Designing a minibinder against a bacterial Fe2OG dioxygenase domain-containing protein

How does a small protein grip a surface that is both oily and charged? This site, on a bacterial Fe2OG dioxygenase domain-containing protein, mixes aromatic rings and leucines with acids and bases. A binder must cover nonpolar surface without leaving polar groups stripped of water and unpartnered.

Target sequence: MATDPNEPLEGMTYFRDFVNESDEITLLNTIDRQPWCADMRRRVQHYGYRYEYKSRATRPDAYLGPLPTWLEEWTRLLLQGKHFPVAPDQAIVNEYSPGQGIAPHVDCVSCFSDTVASLSLGSSCVMSFKNIVTSQERPWFIERRSLLVLTGKARFDWKHAIAPRRSDLVNGQRVLRGRRVSLTFRKMI

Starting binder, 89 residues: MEDLLRAVASILADLARRGREEIAYEEGMRRLADALGADSPLFRAFLEEVKDSDGYVSKFQLIRAAYHLAKRQGYSPDEFDELLDRARR

Co-folded model of the target and the binder:
Amino acid sequence: MATDPNEPLEGMTYFRDFVNESDEITLLNTIDRQPWCADMRRRVQHYGYRYEYKSRATRPDAYLGPLPTWLEEWTRLLLQGKHFPVAPDQAIVNEYSPGQGIAPHVDCVSCFSDTVASLSLGSSCVMSFKNIVTSQERPWFIERRSLLVLTGKARFDWKHAIAPRRSDLVNGQRVLRGRRVSLTFRKMI
Amino acid sequence: MEDLLRAVASILADLARRGREEIAYEEGMRRLADALGADSPLFRAFLEEVKDSDGYVSKFQLIRAAYHLAKRQGYSPDEFDELLDRARR
Repeated sequence: MATDPNEPLEGMTYFRDFVNESDEITLLNTIDRQPWCADMRRRVQHYGYRYEYKSRATRPDAYLGPLPTWLEEWTRLLLQGKHFPVAPDQAIVNEYSPGQGIAPHVDCVSCFSDTVASLSLGSSCVMSFKNIVTSQERPWFIERRSLLVLTGKARFDWKHAIAPRRSDLVNGQRVLRGRRVSLTFRKMI
Repeated sequence: MEDLLRAVASILADLARRGREEIAYEEGMRRLADALGADSPLFRAFLEEVKDSDGYVSKFQLIRAAYHLAKRQGYSPDEFDELLDRARR
């Protein structure tokens, strides 16, 4: 059974320590100066286009304007580093306190292109992946300061989730969750 | 700025050939010092932009550092993109 938690799914690419501690601190400070939307249990910030989590779709009037300069710089660097094939034009910030998660899903197929990239800040968590056809389940330990890129099968054939827990079991050790902030980049189609 | 981007692009090409995302910090900075001159103001400014983390520096960190220096020298984001593209050819 899965005693090797670091074997990526087909179409998944994972970059440990993608940003350094200084960048993490700067990003978190910048994010925390922005207004939060509290429509759900967890707090979110929408950029470029508003994404409706309940319907998992966007509406025709969803455009919010260009990404702010601090985000646009990140999208440019993701493009130049070839971590994303085009500059993303949509971003969402999710805050997860211990005990909060996100239900199993595939990011909207009709809304976003083939690539989803998620930068994790502040804390680790286990993300679980469940194959839509075979029901195979694969956990993935998401470290702080990492970039997770989902394409191909990982993007489309697996639902991903974060269980609403306060800790995770990782290689036989219990790892407590802290405040996790994710910055997820997508390209509207 | 062009010499810096050529040196960065050389490191990026090597990393792509090896299938790697990062280079040892001392190796990367030695290559940049060799290309730019260890006493050059541009190399010294680059060192201040790139932080040693676990003894390595990533493709992203190298590009980000170069981008910040280009901005300080008055290059637009589009001009940076063009210069980096030229250096990668």

Nothing here has been assayed; structures and binding effects alike come from computation. Each trial alters the running best, initially the starting binder, and its replacements carry forward only if it takes that place. Replaced residues always belong to the binder, and their partners to the target.

In trial 1, Lys59 in the binder's fourth helix hydrogen-bonds to the backbone of Gly81, and Pro77 in its fifth rests on Arg76. Is binding preserved, improved or reduced following p.Lys59Tyr and p.Pro77Trp?

Prediction: Greatly reduced. No reliable bound arrangement emerges. Either large ring may crowd the interface.

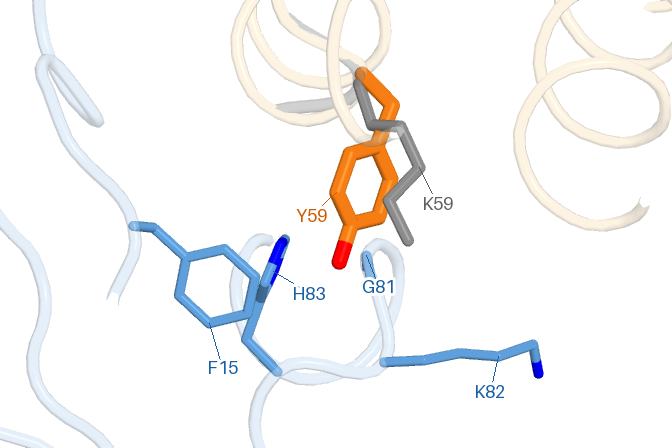
p.Lys59Tyr overlaid on the earlier pose near Gly81 and His83, with the old side chain gray, the new orange and target residues blue. Only one of the repeated predictions is pictured each time, with dashes for its possible hydrogen bonds; the text counts only contacts that most of the models share.

Trial 2 stays in the fourth helix, where Phe60 lies against Phe18, Trp74, Leu77 and His83, and Tyr67 against Glu73, Arg76 and Leu77. What would you expect p.Phe60Met and p.Tyr67Leu to do to binding?

Prediction: Probably little. Met60 keeps all but His83, while Leu67 keeps only Glu73. Methionine plausibly preserves the nonpolar cover that matters.

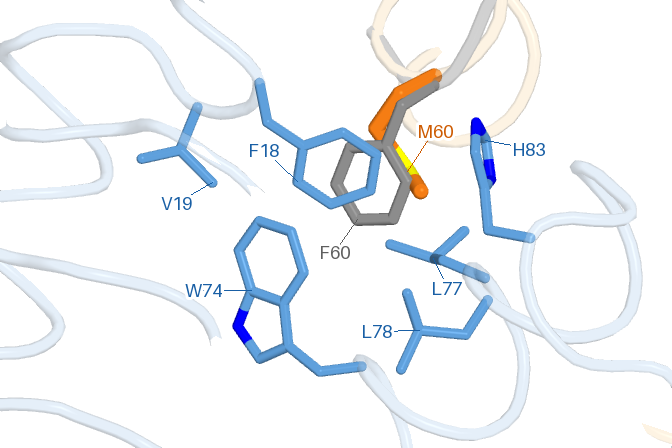
p.Phe60Met beside Phe18, Trp74, Leu77 and His83.

In trial 3, loop residue Ser53 grazes Asn20, and Asp78 in the fifth helix forms a salt bridge with Arg76. Is a variant with p.Ser53Gly and p.Asp78Gln worth making for tighter binding?

Prediction: No, it probably binds worse. Its placement is uncertain. Glutamine gives up the charge pairing and glycine may loosen the loop; either could be responsible.

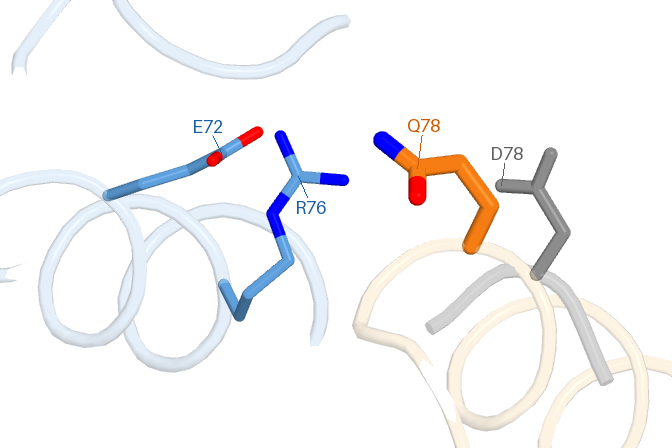
p.Asp78Gln near Glu72 and Arg76.

Trial 4 returns to the fourth helix. Gln61 brushes Phe18, Val19 and Asn20, while Arg64 pairs with Asp23 and leans on Leu77. Are p.Gln61Tyr and p.Arg64Ile together enhancing, neutral or detrimental?

Prediction: Strongly detrimental. The model finds no convincing complex, and we cannot separate the added ring from the removed charge.

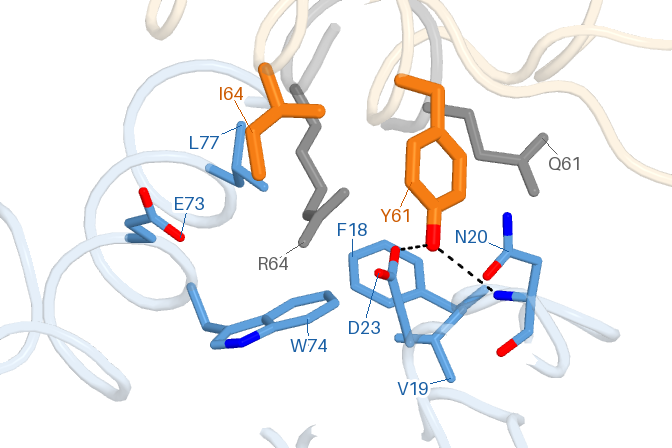
p.Gln61Tyr and p.Arg64Ile near Phe18, Asn20, Asp23 and Leu77.

Trial 5 concerns Phe60, amid Phe18, Trp74, Leu77 and His83. Is p.Phe60Glu tolerated without loss of affinity?

Prediction: No, much affinity is lost. No dependable pose remains, probably because burying a carboxylate among oily side chains costs it its water.

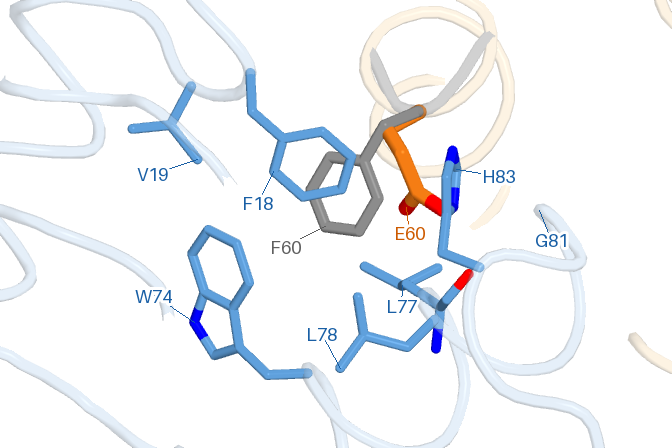
p.Phe60Glu overlaid on the earlier pose among Phe18, Trp74 and Leu77.

In trial 6, loop residue Glu21 touches Phe15 and hydrogen-bonds to His83, while Lys59 bonds to the Gly81 backbone. Do p.Glu21Gln and p.Lys59Val strengthen binding?

Prediction: Yes, and this becomes the running best. Gln21 keeps Phe15, Val59 only skims Gly81 and His83, and both hydrogen bonds go. Shedding charges near a nonpolar patch may ease burial, though the credit cannot be divided.

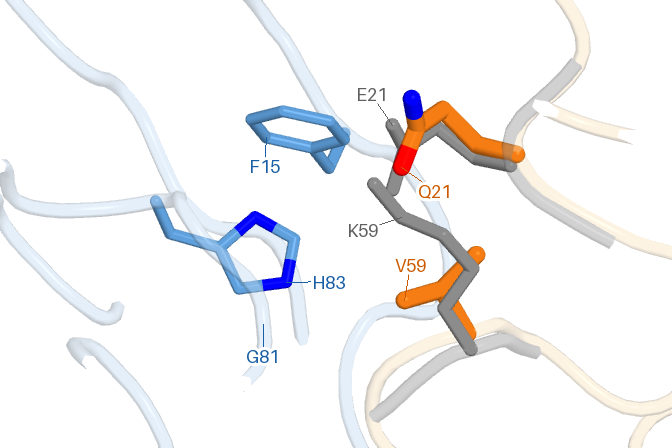
p.Glu21Gln and p.Lys59Val near Phe15, Gly81 and His83.

By trial 7, Phe60 sits against Phe18, Trp74 and Leu77. Does p.Phe60Tyr preserve, improve or reduce binding?

Prediction: It reduces binding sharply. Tyr60 leaves Trp74 but reaches Phe15, Leu78, Gly81, His83 and Leu147. That broader contact does not explain the loss; perhaps the hydroxyl is buried without a partner.

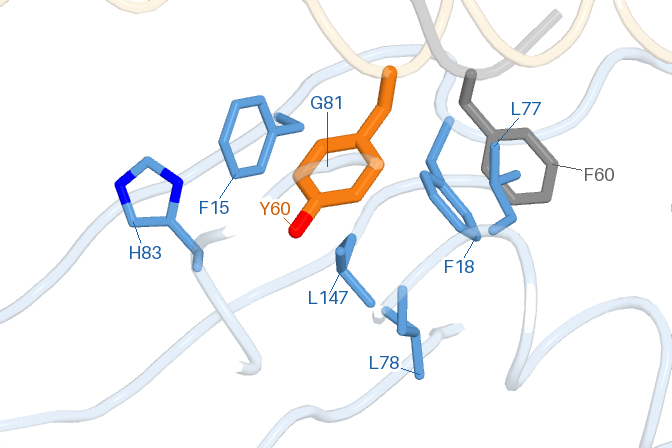
p.Phe60Tyr among Phe15, Phe18, Leu78 and Leu147.

In trial 8, loop residue Asp52 has no lasting partner, and Tyr67 covers Glu73, Arg76 and Leu77. What, if anything, should p.Asp52Glu and p.Tyr67Phe do to binding?

Prediction: Probably nothing, so neither is kept. Glu52 stays unengaged and Phe67 covers the same residues, suggesting that the hydroxyl is dispensable here.

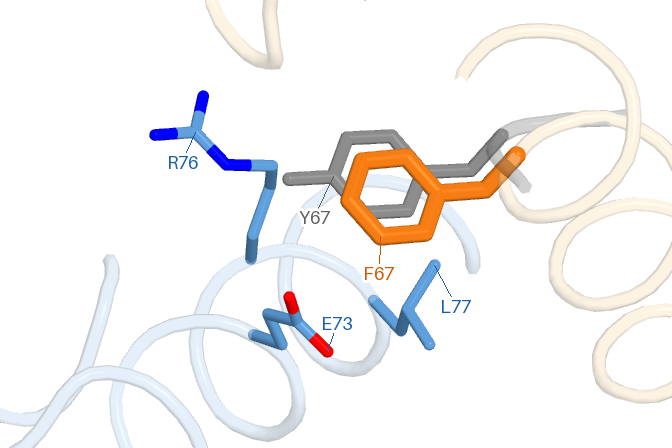
p.Tyr67Phe against Glu73, Arg76 and Leu77.

Trial 9 takes up Leu84, which rests on Gln80 from the fifth helix. Is p.Leu84Lys worth synthesizing for a tighter grip?

Prediction: No, it probably binds far worse. The binder has no assured position. Lysine may spoil a snug nonpolar contact or disturb the binder's own helix packing.

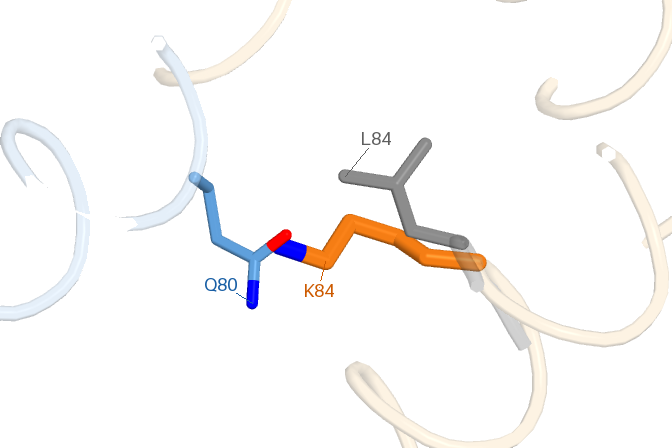
p.Leu84Lys overlaid on the earlier pose beside Gln80.

In trial 10, Val59 skims Gly81 and His83, and Phe60 meets Phe18, Trp74 and Leu77. How would you classify p.Val59Glu with p.Phe60Tyr: enhancing, neutral or detrimental?

Prediction: Severely detrimental. No trustworthy pose appears. Tyr60 alone already fares badly, so this says little about glutamate.

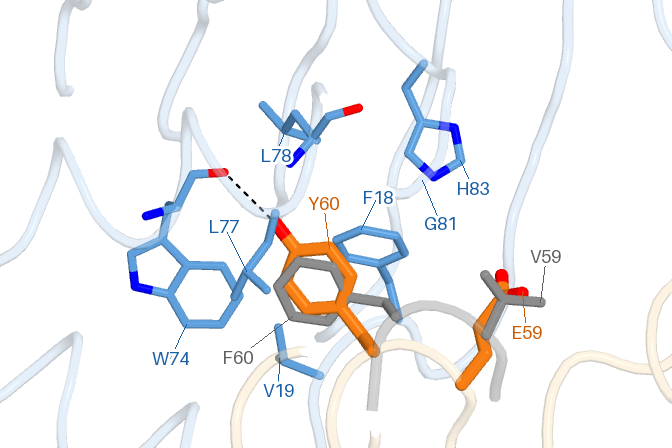
p.Val59Glu and p.Phe60Tyr near Phe18, Leu77, Gly81 and His83.

Trial 11 isolates Val59 and its light touch on Gly81 and His83. Can the binder take p.Val59Asn without losing affinity?

Prediction: No, affinity falls. Asn59 grazes the same residues, so its contacts offer no explanation. An amide may be costlier to shield from water than valine.

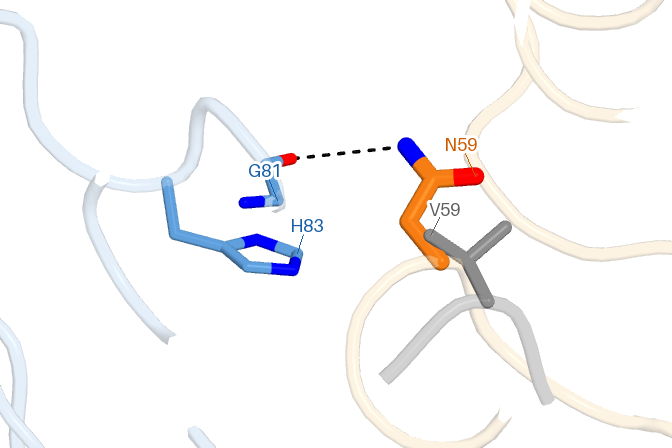
p.Val59Asn beside Gly81 and His83.

In trial 12, Tyr67 lies across Glu73, Arg76 and Leu77, while Arg88 in the fifth helix hydrogen-bonds to the Gln80 backbone, near the like-charged Lys82. Do p.Tyr67Met and p.Arg88Ile tighten binding?

Prediction: No, it becomes much weaker. The complex cannot be modelled with confidence. Since earlier replacements at 67 pass quietly, suspicion falls on losing arginine's hydrogen bond.

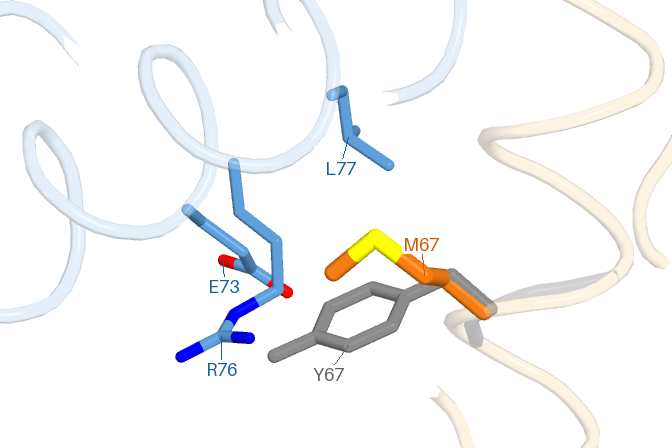
p.Tyr67Met overlaid on the earlier pose near Glu73, Arg76 and Leu77.

In trial 13, Asp81 in the fifth helix pairs with Arg76 and hydrogen-bonds to Gln80, whose backbone Arg88 holds. Is binding preserved, improved or reduced after p.Asp81Glu and p.Arg88Lys?

Prediction: Much reduced. No credible pose is found. Both charges survive, so reach or hydrogen-bond geometry may be at fault.

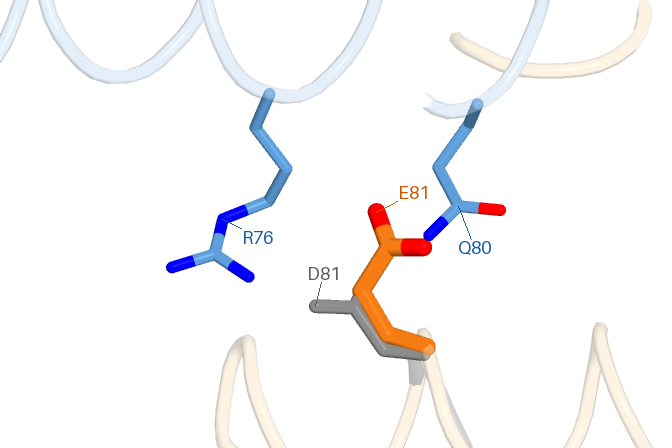
p.Asp81Glu overlaid on the earlier pose near Arg76 and Gln80.

In trial 14, Val59 skims Gly81 and His83, and Gln61 brushes the target from Asp17 through Asn20. What do you expect from p.Val59Thr and p.Gln61Phe?

Prediction: Probably far weaker binding. The docking is unresolved. A ring at 61 again accompanies a loss, although threonine's hydroxyl could also contribute.

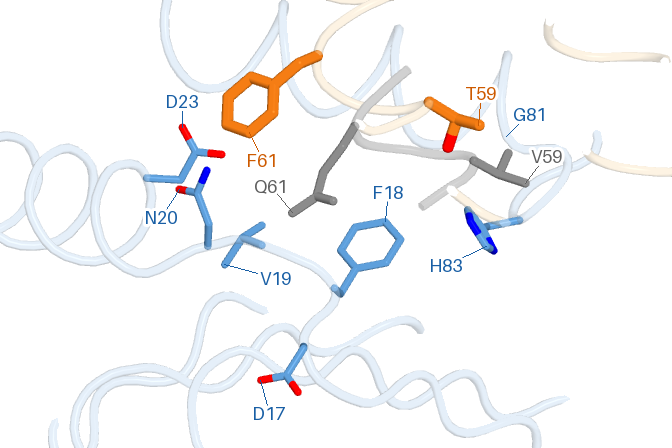
p.Val59Thr and p.Gln61Phe near Phe18, Asn20, Gly81 and His83.

Trial 15 singles out Arg88, bonded to the Gln80 backbone and close to Lys82. Would p.Arg88Trp be worth making for tighter binding?

Prediction: No, it likely binds much worse. No firm pose results, despite the removal of a possible repulsion. With isoleucine and lysine also appearing in poor variants, arginine's long, hydrogen-bonding side chain seems important.

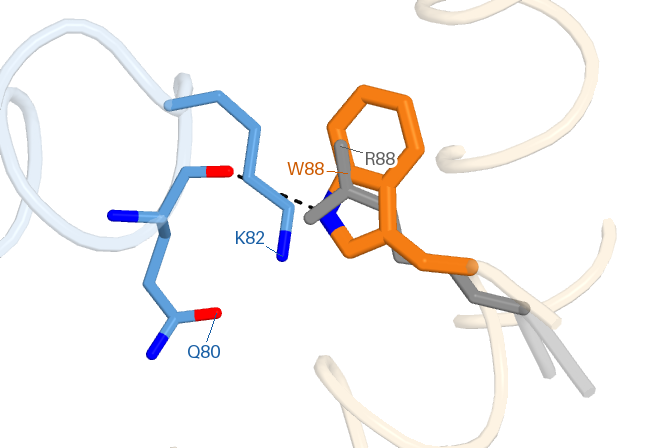
p.Arg88Trp beside Gln80 and Lys82.

In trial 16, Ile63 in the fourth helix touches Gln80, and Asp81 engages Arg76 and Gln80. Are p.Ile63Leu and p.Asp81Phe enhancing, neutral or detrimental?

Prediction: Strongly enhancing, giving a new running best. Leu63 keeps Gln80, Phe81 spreads over Arg76, Leu77 and Gln80, and the binder's Asp85 now hydrogen-bonds to Gln80. The ring's packing plausibly outweighs the lost salt bridge, though leucine may share the credit.

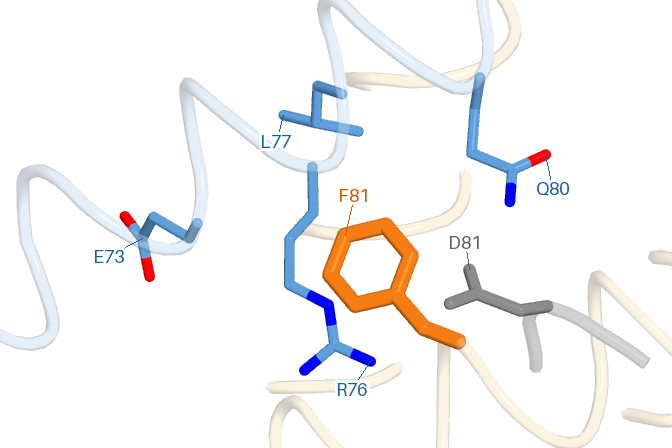
p.Asp81Phe against Arg76, Leu77 and Gln80.

In trial 17, Arg64 lies against Asp23 and forms a salt bridge with it. Is p.Arg64Ile tolerated without loss of affinity?

Prediction: Yes, and affinity improves greatly, so the replacement stays. Ile64 nestles against Phe18, Trp74 and Leu77, while the binder's Phe60 shifts away from the latter two. Covering this oily patch seems worth more than an exposed ion pair. The same replacement fares poorly in trial 4, which suggests that Tyr61 or the earlier background masks its benefit.

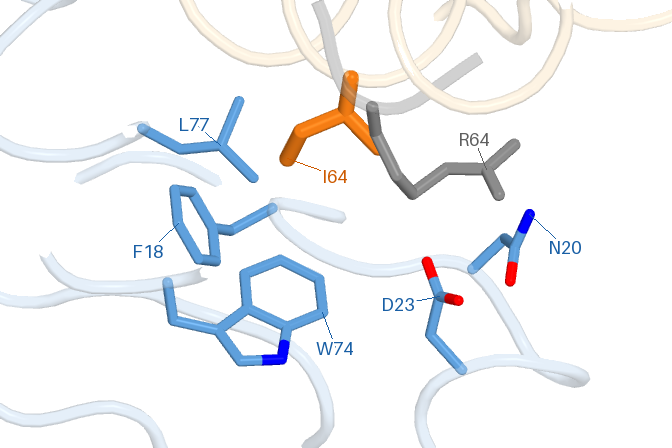
p.Arg64Ile near Phe18, Asp23, Trp74 and Leu77.

That variant is the best overall, carrying p.Glu21Gln, p.Lys59Val, p.Ile63Leu, p.Arg64Ile and p.Asp81Phe. It has a confidently modelled interface and is predicted to bind far better than the start.

Final binder: MEDLLRAVASILADLARRGRQEIAYEEGMRRLADALGADSPLFRAFLEEVKDSDGYVSVFQLLIAAYHLAKRQGYSPDEFFELLDRARR

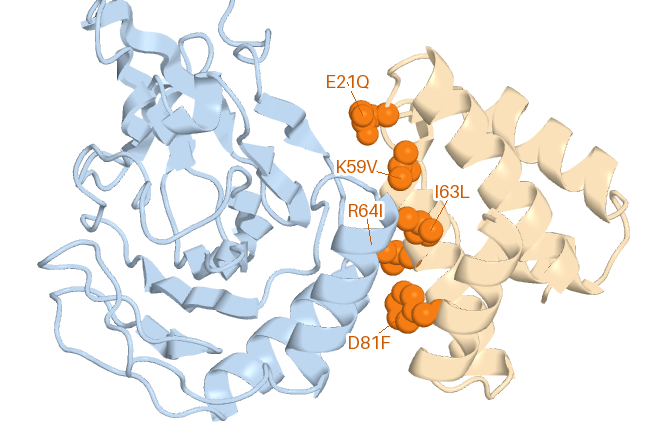
The final complex, with the target pale blue, the binder pale orange and side chains that differ from the start as orange spheres.

What, then, does this target want? The predictions favor a nonpolar center: binder Phe60 against the target's Phe15, Phe18, Leu78 and Leu147, Ile64 against Phe18, Trp74 and Leu77, and Phe81 across Arg76, Leu77 and Gln80. Binder Leu63 and Leu84 flank Gln80, valine suits position 59 better than asparagine, and position 67 accepts tyrosine or phenylalanine.

Around that center they favor keeping polar partners, notably binder Arg88 for the Gln80 backbone and, less certainly, Asp78 for Arg76, with neutral Gln21 beside Phe15 and His83. They disfavor glutamate or tyrosine at 60, lysine at 84, replacing Arg88 and, on paired evidence only, rings at 61. A salt bridge can be worth trading away where a nonpolar side chain finds an oily surface to cover.